Minibinder mutations against a Micromonosporaceae PIN domain protein

The site on this PIN domain-containing protein from Micromonosporaceae posed a problem of mixed chemistry. Aromatic and aliphatic side chains lay among acids, bases and exposed backbone groups, so a binder had to cover nonpolar surface without leaving polar atoms cut off from water and short of partners.

Target sequence: MSAPGSAGKTVLVFDTSAVLAWLLQEVNRWKRIDNVLKHPDVEAVLPAAAVAEVLYGAPMRGNTATRDELLVSMAAHLRVEPVTAEDGAWAGDRILESHRNPVVWPPEKKRKNSTLALGDGLVLAVAHRLRAPAVTFDAAWAKFRTMEFRLFNPYDVPNT

Starting minibinder, 68 residues: RKKTALERHGTPAAYFAHKDRLYGPNATLQSERDEEYYDRADDGDAADLDDDDLVLTDEQDEERARRR

Folding the sequences together gives this model.
Amino acid sequence: MSAPGSAGKTVLVFDTSAVLAWLLQEVNRWKRIDNVLKHPDVEAVLPAAAVAEVLYGAPMRGNTATRDELLVSMAAHLRVEPVTAEDGAWAGDRILESHRNPVVWPPEKKRKNSTLALGDGLVLAVAHRLRAPAVTFDAAWAKFRTMEFRLFNPYDVPNT
Amino acid sequence: RKKTALERHGTPAAYFAHKDRLYGPNATLQSERDEEYYDRADDGDAADLDDDDLVLTDEQDEERARRR
Repeated sequence: MSAPGSAGKTVLVFDTSAVLAWLLQEVNRWKRIDNVLKHPDVEAVLPAAAVAEVLYGAPMRGNTATRDELLVSMAAHLRVEPVTAEDGAWAGDRILESHRNPVVWPPEKKRKNSTLALGDGLVLAVAHRLRAPAVTFDAAWAKFRTMEFRLFNPYDVPNT
Repeated sequence: RKKTALERHGTPAAYFAHKDRLYGPNATLQSERDEEYYDRADDGDAADLDDDDLVLTDEQDEERARRR
């Protein structure tokens, strides 16, 4: 049941790379995320699996905020969405598919084949369940053409 | 300076509506467009890039399609 007057905001599901870029102020990246998070027509969602990855990923990359400060910052800007058993099942299927059909990079890129990590699969499962586009800086996600998700491309957002 | 797609269209909903009009329901062409944006960001020095360097024209989209 939807309430009358509920805004037709667009739900966007953010992955760990997007939130880390924002928190660590990565050049050419963080302002784009900040502008999306503050956009009045966006409802920003963060899967609980990505919360875990941010909590250890940020300090490992030199962020000095405490665990509690990180949690407050995420909750102030994104709605944390639980991960369900259904999400796990979907993620398992897609991760397996990514190992059977990995992203193969052109030789000049000198990159190993890319597959979906567990966290990637769980984030995409939440995006799929919510019928919401995902926001990521992981270029490999753009190459998984047969998987059931859309991208909201962060490079389509101003970096000002 | 070219505006980014979100600036031109104003909302995420309009952004997606425009992509669907431009590329039709063809998920492959939309994925290839997104790949180009990631590739350009990866290839450039992030400090030297601006939004104009990341926005593709219709001619650039066609040339990318020919290379595939």

Every structure here was modeled, and every outcome is a prediction drawn from those models rather than a measurement.

In the starting model, binder residues 4 to 7 ran along target Asp156 to Pro158. The binder's second helix set Pro12, Tyr15 and Phe16 around target Phe152, and its third helix reached target Ala142, Lys143 and Tyr155. A script chose the binder mutations, and each design was built on and compared with the parent sequence, meaning the best one so far.

Design 1 carried p.Glu32Gly, in the third helix, and predicted affinity was essentially unchanged. The glutamate had only grazed target Arg145, and glycine found no lasting partner. Elsewhere, binder Lys19 gained a hydrogen bond to the backbone of target Leu151, while binder Gln30 lost one to target Arg150. The acid at position 32 appeared to contribute little, and the parent sequence was kept.

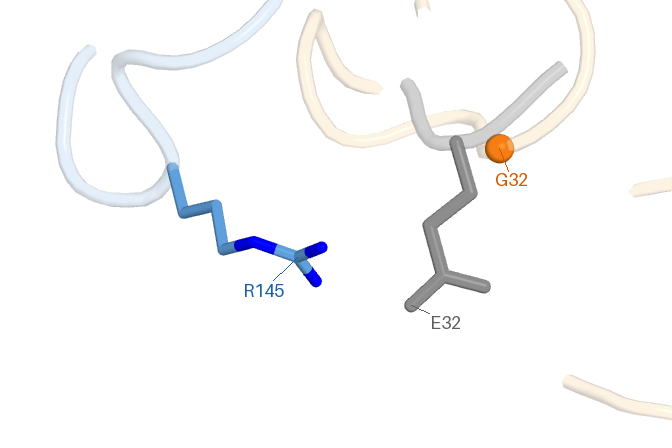
Binder p.Glu32Gly near target Arg145, with the old side chain in gray, the new residue in orange and target residues in blue. Only one of the repeated predictions is pictured each time, with dashes for its possible hydrogen bonds; only those that persist from model to model count as bonds in the text.

Design 2, p.Glu35Ala in the same helix, ranked higher. Binder Glu35 had lain against target Ala142 and Lys143 and formed salt bridges with target Lys143 and Arg145. Alanine kept only the packing against Lys143, and neighboring binder Asp34 settled against target Asn153. Exposed salt bridges often barely repay the cost of desolvating and ordering their side chains, which may be why a small, helix-favoring residue did better. The mutation entered the parent sequence.

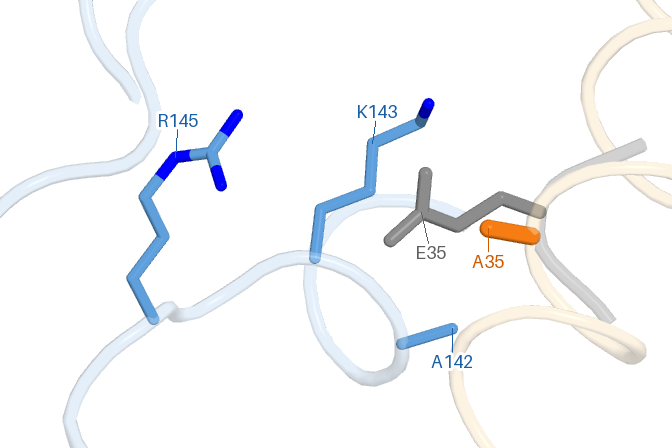
Binder p.Glu35Ala with target Ala142, Lys143 and Arg145.

Design 3 combined p.Phe16Trp, p.Thr28Ser and p.Ala47Ser, and predicted affinity fell sharply. Tryptophan kept the phenylalanine's contacts with target Pro133, Arg150, Leu151 and Phe152 and added target Met1, while both serines stayed marginal. However, binder Leu6 came away from target His39 and Phe152, and binder Gly10 lost its backbone hydrogen bond to that histidine. The larger ring may have displaced this neighboring patch, although it was never tested alone. None of the mutations was kept.

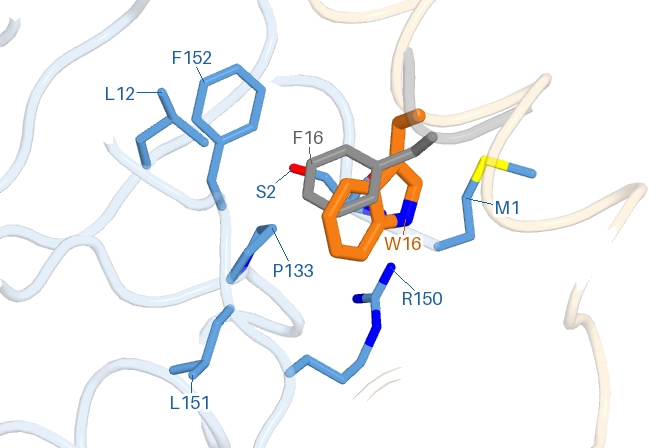
Binder p.Phe16Trp among target Met1, Pro133, Arg150, Leu151 and Phe152.

Design 4, with p.Arg1Thr, p.Ala5Lys and p.Ala46Tyr, underperformed in silico and was set aside. Binder Lys5 preserved the alanine's backbone hydrogen bond to target Asp156, and position 1 lost a faint contact with target Thr160. In the loop after the third helix, binder Tyr46 merely brushed target Tyr155. Binder Pro12 lost its packing against target Phe152, a plausible cost that could not be assigned to any one mutation.

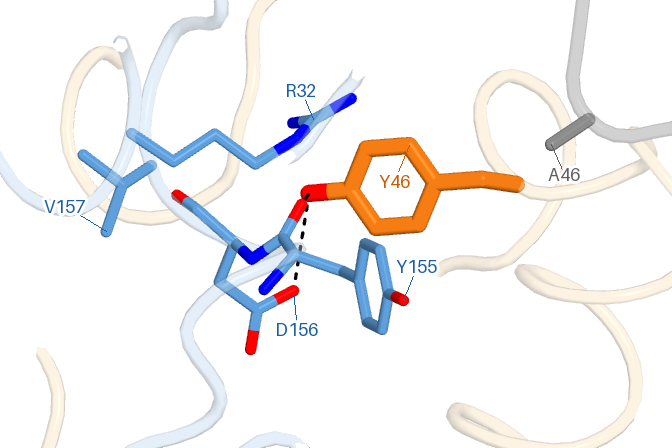
Binder p.Ala46Tyr near target Arg32, Tyr155, Asp156 and Val157, with the old binder laid onto the new pose.

Design 5 introduced p.Leu49Ala, which was predicted to be harmful. This loop leucine had only skimmed target Asn28, and alanine made no steady contact. Binder Leu54 also left target Tyr155, so the larger side chain may have helped to shape the loop. Leu49 stayed in the parent sequence.

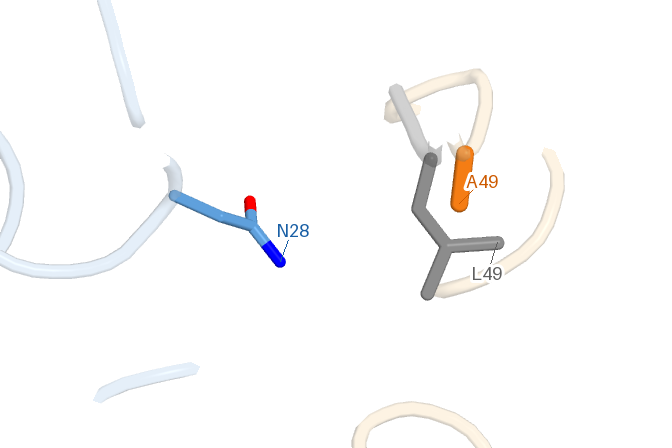
Binder p.Leu49Ala beside target Asn28.

In design 6, p.Ala27Gly, predicted affinity rose. Alanine, in the loop before the third helix, had made glancing contact with target Phe149, whereas glycine formed a backbone hydrogen bond to target Glu148. Glycine's wider range of backbone angles probably let the loop turn toward that partner. Binder Tyr38 gained packing against target Asn153 as binder Asp34 lost it, and the hydrogen bond from binder Gln30 to target Arg150 disappeared. Gly27 was carried forward alongside Ala35.

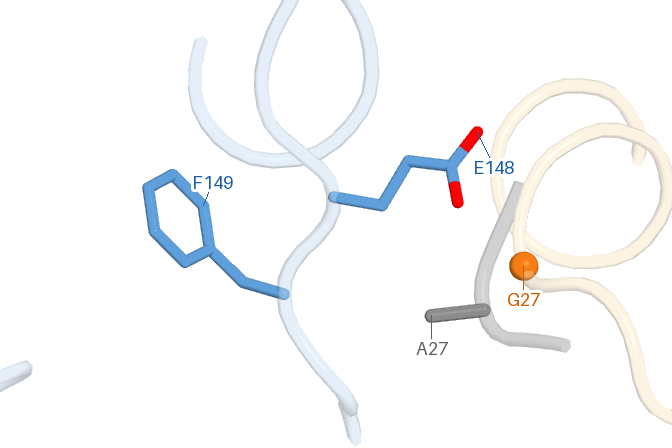
Binder p.Ala27Gly with target Glu148 and Phe149.

Design 7 tested p.Tyr37Leu, which was predicted to be harmless but no improvement. The third-helix tyrosine had rested on target Asp156, and leucine touched target Asn153 and Tyr155 as well. The aromatic ring therefore seemed dispensable, though the broader contact brought no evident gain. The parent sequence did not change.

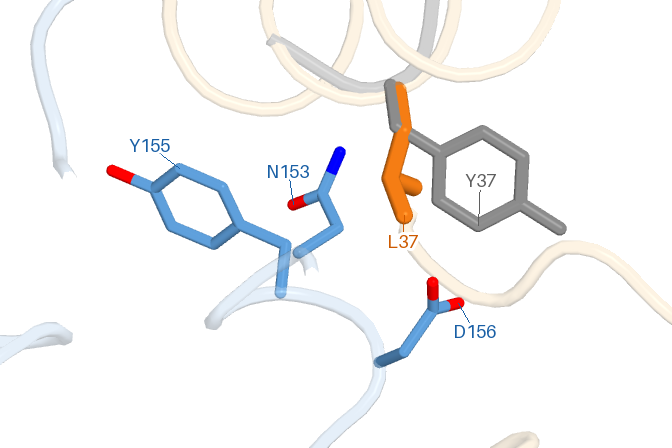
Binder p.Tyr37Leu with target Asn153, Tyr155 and Asp156.

Design 8 brought together p.Asp34Tyr, p.Asp43Tyr and p.Arg68Glu, and it ranked far lower. Binder Asp34 had hydrogen-bonded to target Asn153, despite sitting near the like charge of target Asp156. Tyrosine removed that repulsion but also the bond, and made only tenuous contacts. Binder Tyr43 replaced a salt bridge to target Lys109 with simple packing, while position 68 stayed out of contact. The whole binder shifted, losing hydrogen bonds to target Glu148 and Leu151. Bulk at position 34 was one possible cause, and all three mutations were dropped.

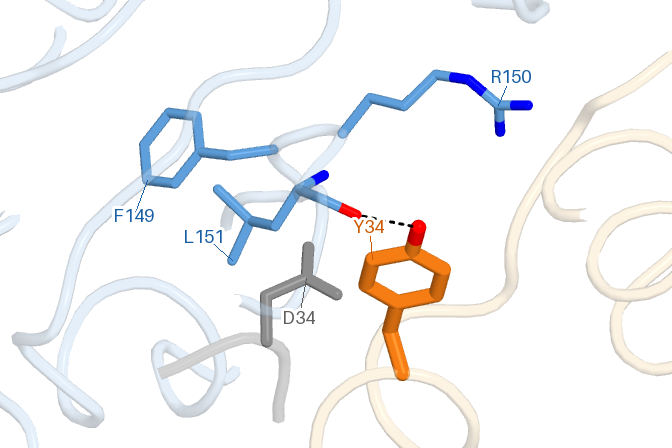
Binder p.Asp34Tyr near target Phe149, Arg150 and Leu151, with the old binder superimposed on the new pose.

With p.Leu6Gln in design 9, predicted affinity decreased steeply. From the first helix, binder Leu6 had nestled against target His39, Phe152 and Val157 while its backbone hydrogen-bonded to that of target Asp156. The variant could not be placed reliably on the target, so its contacts were unknown. A polar amide presumably suited this largely nonpolar patch poorly, and leucine was retained.

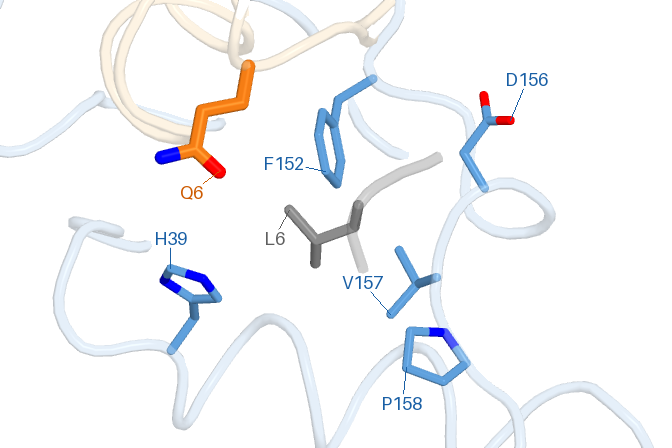
Binder p.Leu6Gln laid onto the parent's pose, near target His39, Phe152, Asp156 and Val157.

Design 10 carried p.Leu6Trp, p.Thr11Ser and p.Ala35Glu, and it underperformed in silico by a wide margin. No dependable binding arrangement emerged. Tryptophan may have been too large for the leucine's place beside target Phe152 and Val157, and restoring binder Glu35 undid an earlier gain. Binder Thr11 had scarcely reached target His39 and Asp41. These effects could not be separated, and the set was discarded.

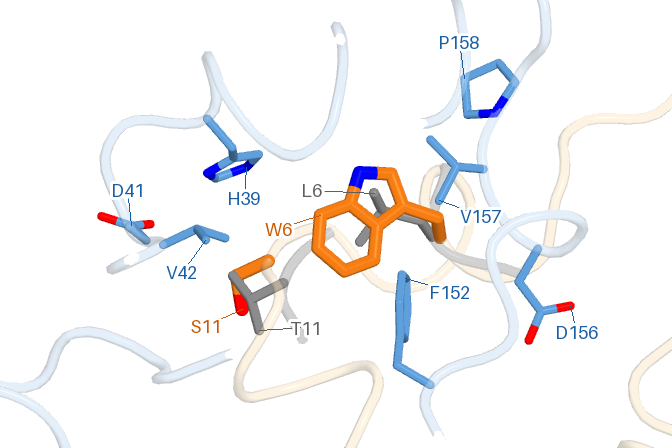
Binder p.Leu6Trp and p.Thr11Ser with target His39, Asp41, Phe152 and Val157.

Design 11, comprising p.Leu6Val, p.Glu7Asp and p.Tyr15Trp, was predicted to be very harmful and was not kept. In the parent, binder Glu7 had leaned on target Pro158, and binder Tyr15 had covered target Phe152 while hydrogen-bonding to target Asp156 and the backbone of Asn153. Tryptophan lacks the tyrosine hydroxyl, and valine and aspartate both have shorter reach than the residues they replaced. Any of these could have mattered, since the variant's placement was too uncertain to interpret.

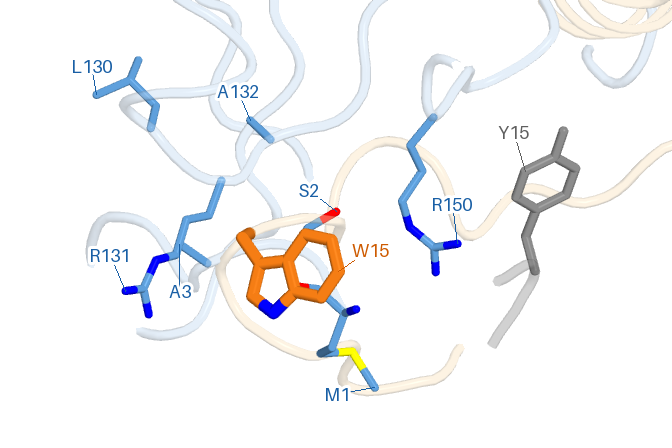
Binder p.Tyr15Trp laid onto the parent's pose, with target Met1, Leu130, Arg131 and Arg150 among the residues drawn.

Design 12 made the single mutation p.Asp20Ser and ranked far below the parent sequence. Binder Asp20, in the second helix, had formed a salt bridge with target Arg150, the same arginine that binder Phe16 lay against. With a short, neutral serine there, no trustworthy complex was obtained. This charge pair appeared to matter much more than those removed at position 35, and the aspartate stayed.

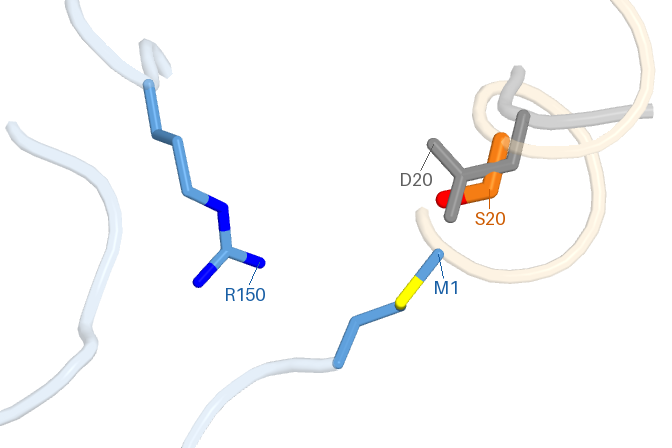
Binder p.Asp20Ser with target Met1 and Arg150.

Design 13 combined p.His9Gln, p.Glu32Arg and p.Tyr37Leu, and it outperformed the parent sequence in silico. Binder Leu37 lay against target Asn153 and Tyr155, where tyrosine had touched target Asp156. Binder Ala35 gained contact with target Ala142, while binder Leu6 and Pro12 lost target His39 and Val42, respectively. Positions 9 and 32 had no steady target contact before or after, yet p.Tyr37Leu alone had been neutral, so the contacts did not readily explain the gain. Arginine might have eased repulsion within the very acidic third helix. All three mutations joined the parent sequence.

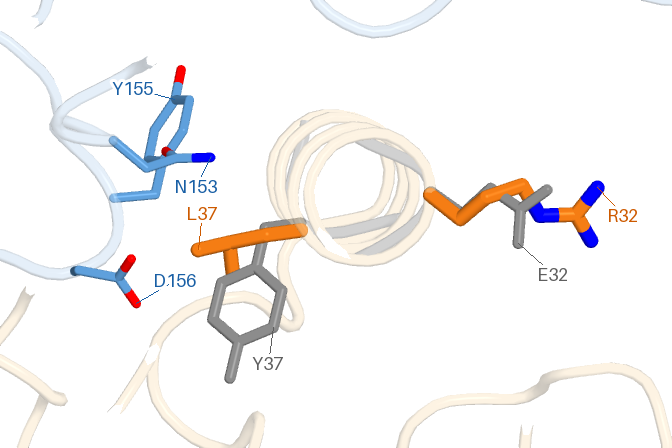
Binder p.Tyr37Leu and p.Glu32Arg, with target Asn153, Tyr155 and Asp156.

Design 14, p.Thr11Ser, left predicted affinity about level and was not adopted. Both threonine and serine sat in the loop at the fringe of target His39 and Asp41, so the methyl group seemed unimportant. This also made the serine an unlikely cause of the decline in design 10.

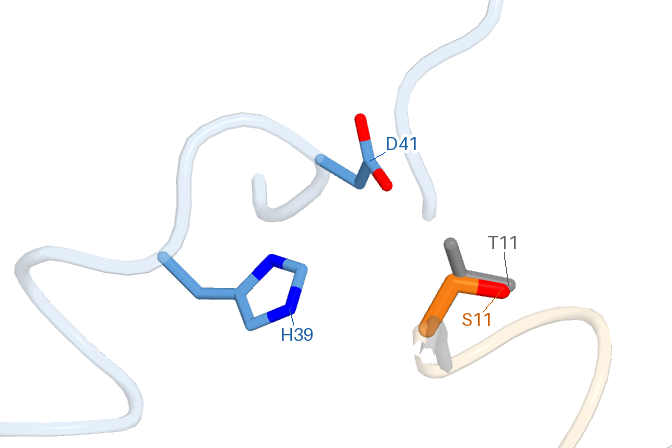
Binder p.Thr11Ser beside target His39 and Asp41.

Design 15 introduced p.Gly10Met, p.Tyr38His and p.Ala41Glu, and predicted affinity decreased greatly. Binder Tyr38 had filled a niche lined by target Phe137, Ala139, Ala142 and Asn153 to Tyr155, with a hydrogen bond to the backbone of target Thr136. Histidine would fill less of that space, glutamate would put a charge where binder Ala41 met target Tyr155, and methionine would restrict the loop at binder Gly10. The model gave no reliable placement to distinguish these possibilities, and the parent sequence stood.

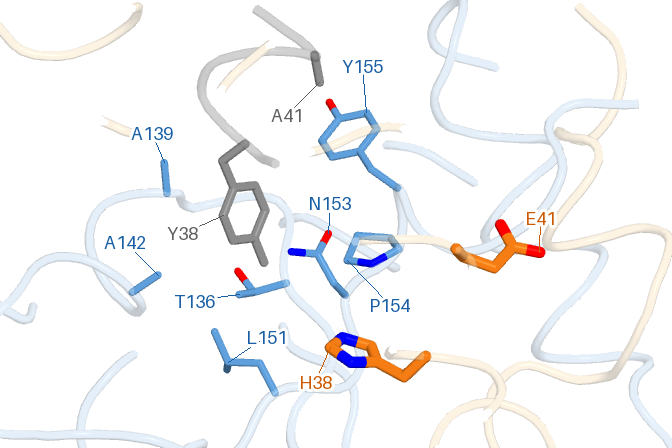
Binder p.Tyr38His and p.Ala41Glu laid onto the parent's pose, near target Thr136, Ala139, Ala142 and Tyr155.

In design 16, p.Gly10Ala was predicted to be severely harmful. Binder Gly10, between the first two helices, had made a backbone hydrogen bond to target His39, and adding just a methyl group left the binder without a well-defined position. The turn probably required backbone angles that are unfavorable for other residues. Loss of this glycine might thus have been enough to account for design 15 too. Glycine was kept.

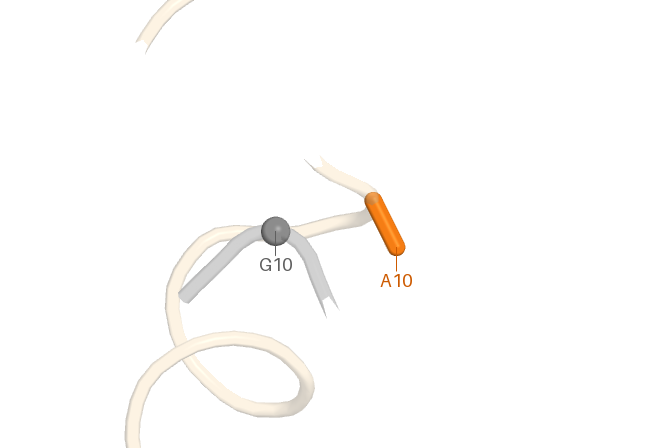
Binder p.Gly10Ala, with no target residue near enough to be drawn.

Design 17 carried p.Tyr15Arg, p.Gly27Asn and p.Tyr38Leu, and it ranked much lower. It removed both tyrosines that had joined ring packing to hydrogen bonds with the target backbone, at Asn153 and Thr136, and it replaced the loop glycine, by then only lightly touching target Glu148. Losing the tyrosines was a likely explanation, but the complex was too uncertain to confirm it and neither was mutated alone. Nothing was carried forward.

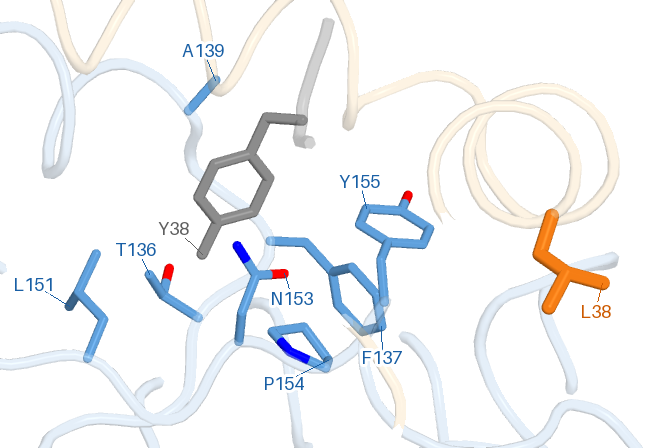
Binder p.Tyr38Leu laid onto the parent's pose, near target Thr136, Phe137, Asn153 and Tyr155.

With p.Leu6Tyr in design 18, predicted affinity fell. Tyrosine preserved the leucine's contacts with target Phe152 and Val157 and its backbone bond to target Asp156. Around it, however, binder Ala5 lost its own backbone bond to Asp156, binder Thr4 left target Pro158, and binder Pro12 left target Phe152. The bigger ring seemed to pry its neighbors away, and new salt bridges to target Lys109 and Arg32 apparently did not compensate. Leucine remained.

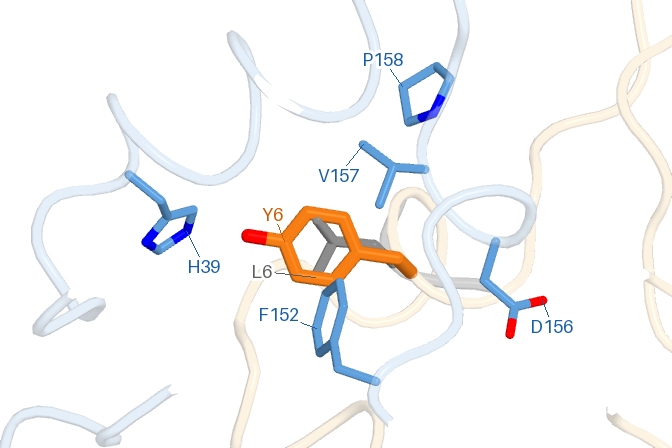
Binder p.Leu6Tyr with target His39, Phe152, Asp156, Val157 and Pro158.

The best sequence overall was design 13, which differed from the start by p.His9Gln, p.Ala27Gly, p.Glu32Arg, p.Glu35Ala and p.Tyr37Leu. It ranked far higher than the starting minibinder, and its interface was modeled with confidence.

Final sequence: RKKTALERQGTPAAYFAHKDRLYGPNGTLQSRRDAELYDRADDGDAADLDDDDLVLTDEQDEERARRR

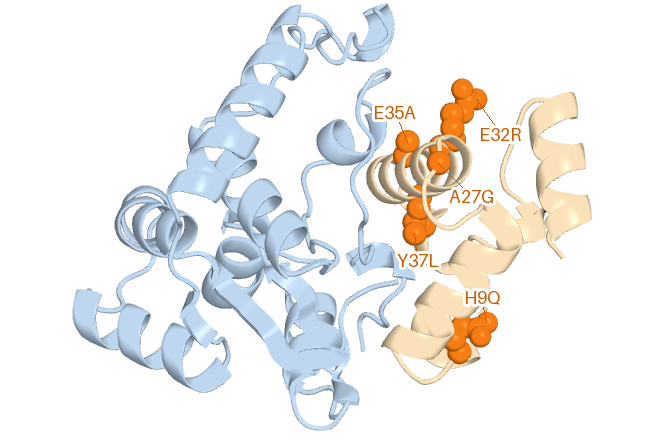
The whole final complex, with the target in pale blue, the binder in pale orange and side chains that differ from the start as orange spheres.

Taken together, the predictions favored a close nonpolar fit around target Phe152 and Val157, supplied by binder Leu6, Pro12, Tyr15 and Phe16 and edged by backbone hydrogen bonds to target Asp156. Leucine was preferred at position 6 over both a polar and a larger aromatic residue. Single mutations also supported glycine in the turn at position 10, aspartate at position 20 opposite target Arg150, and leucine in the loop at position 49. Binder Tyr15 and Tyr38, which paired ring packing with hydrogen bonds, and binder Asp34, facing target Asn153, looked worth preserving, although that evidence came from combined mutations.

Toward the edge of the site, the predictions favored glycine at binder position 27 near target Glu148 and alanine at position 35 against target Ala142 and Lys143. Leucine at position 37 came with a gain only in the company of binder Gln9 and Arg32, and positions 11 and 32 tolerated the single changes tried. The models argued against enlarging side chains that were already well seated, replacing the turn glycine, or assuming that every salt bridge adds predicted affinity.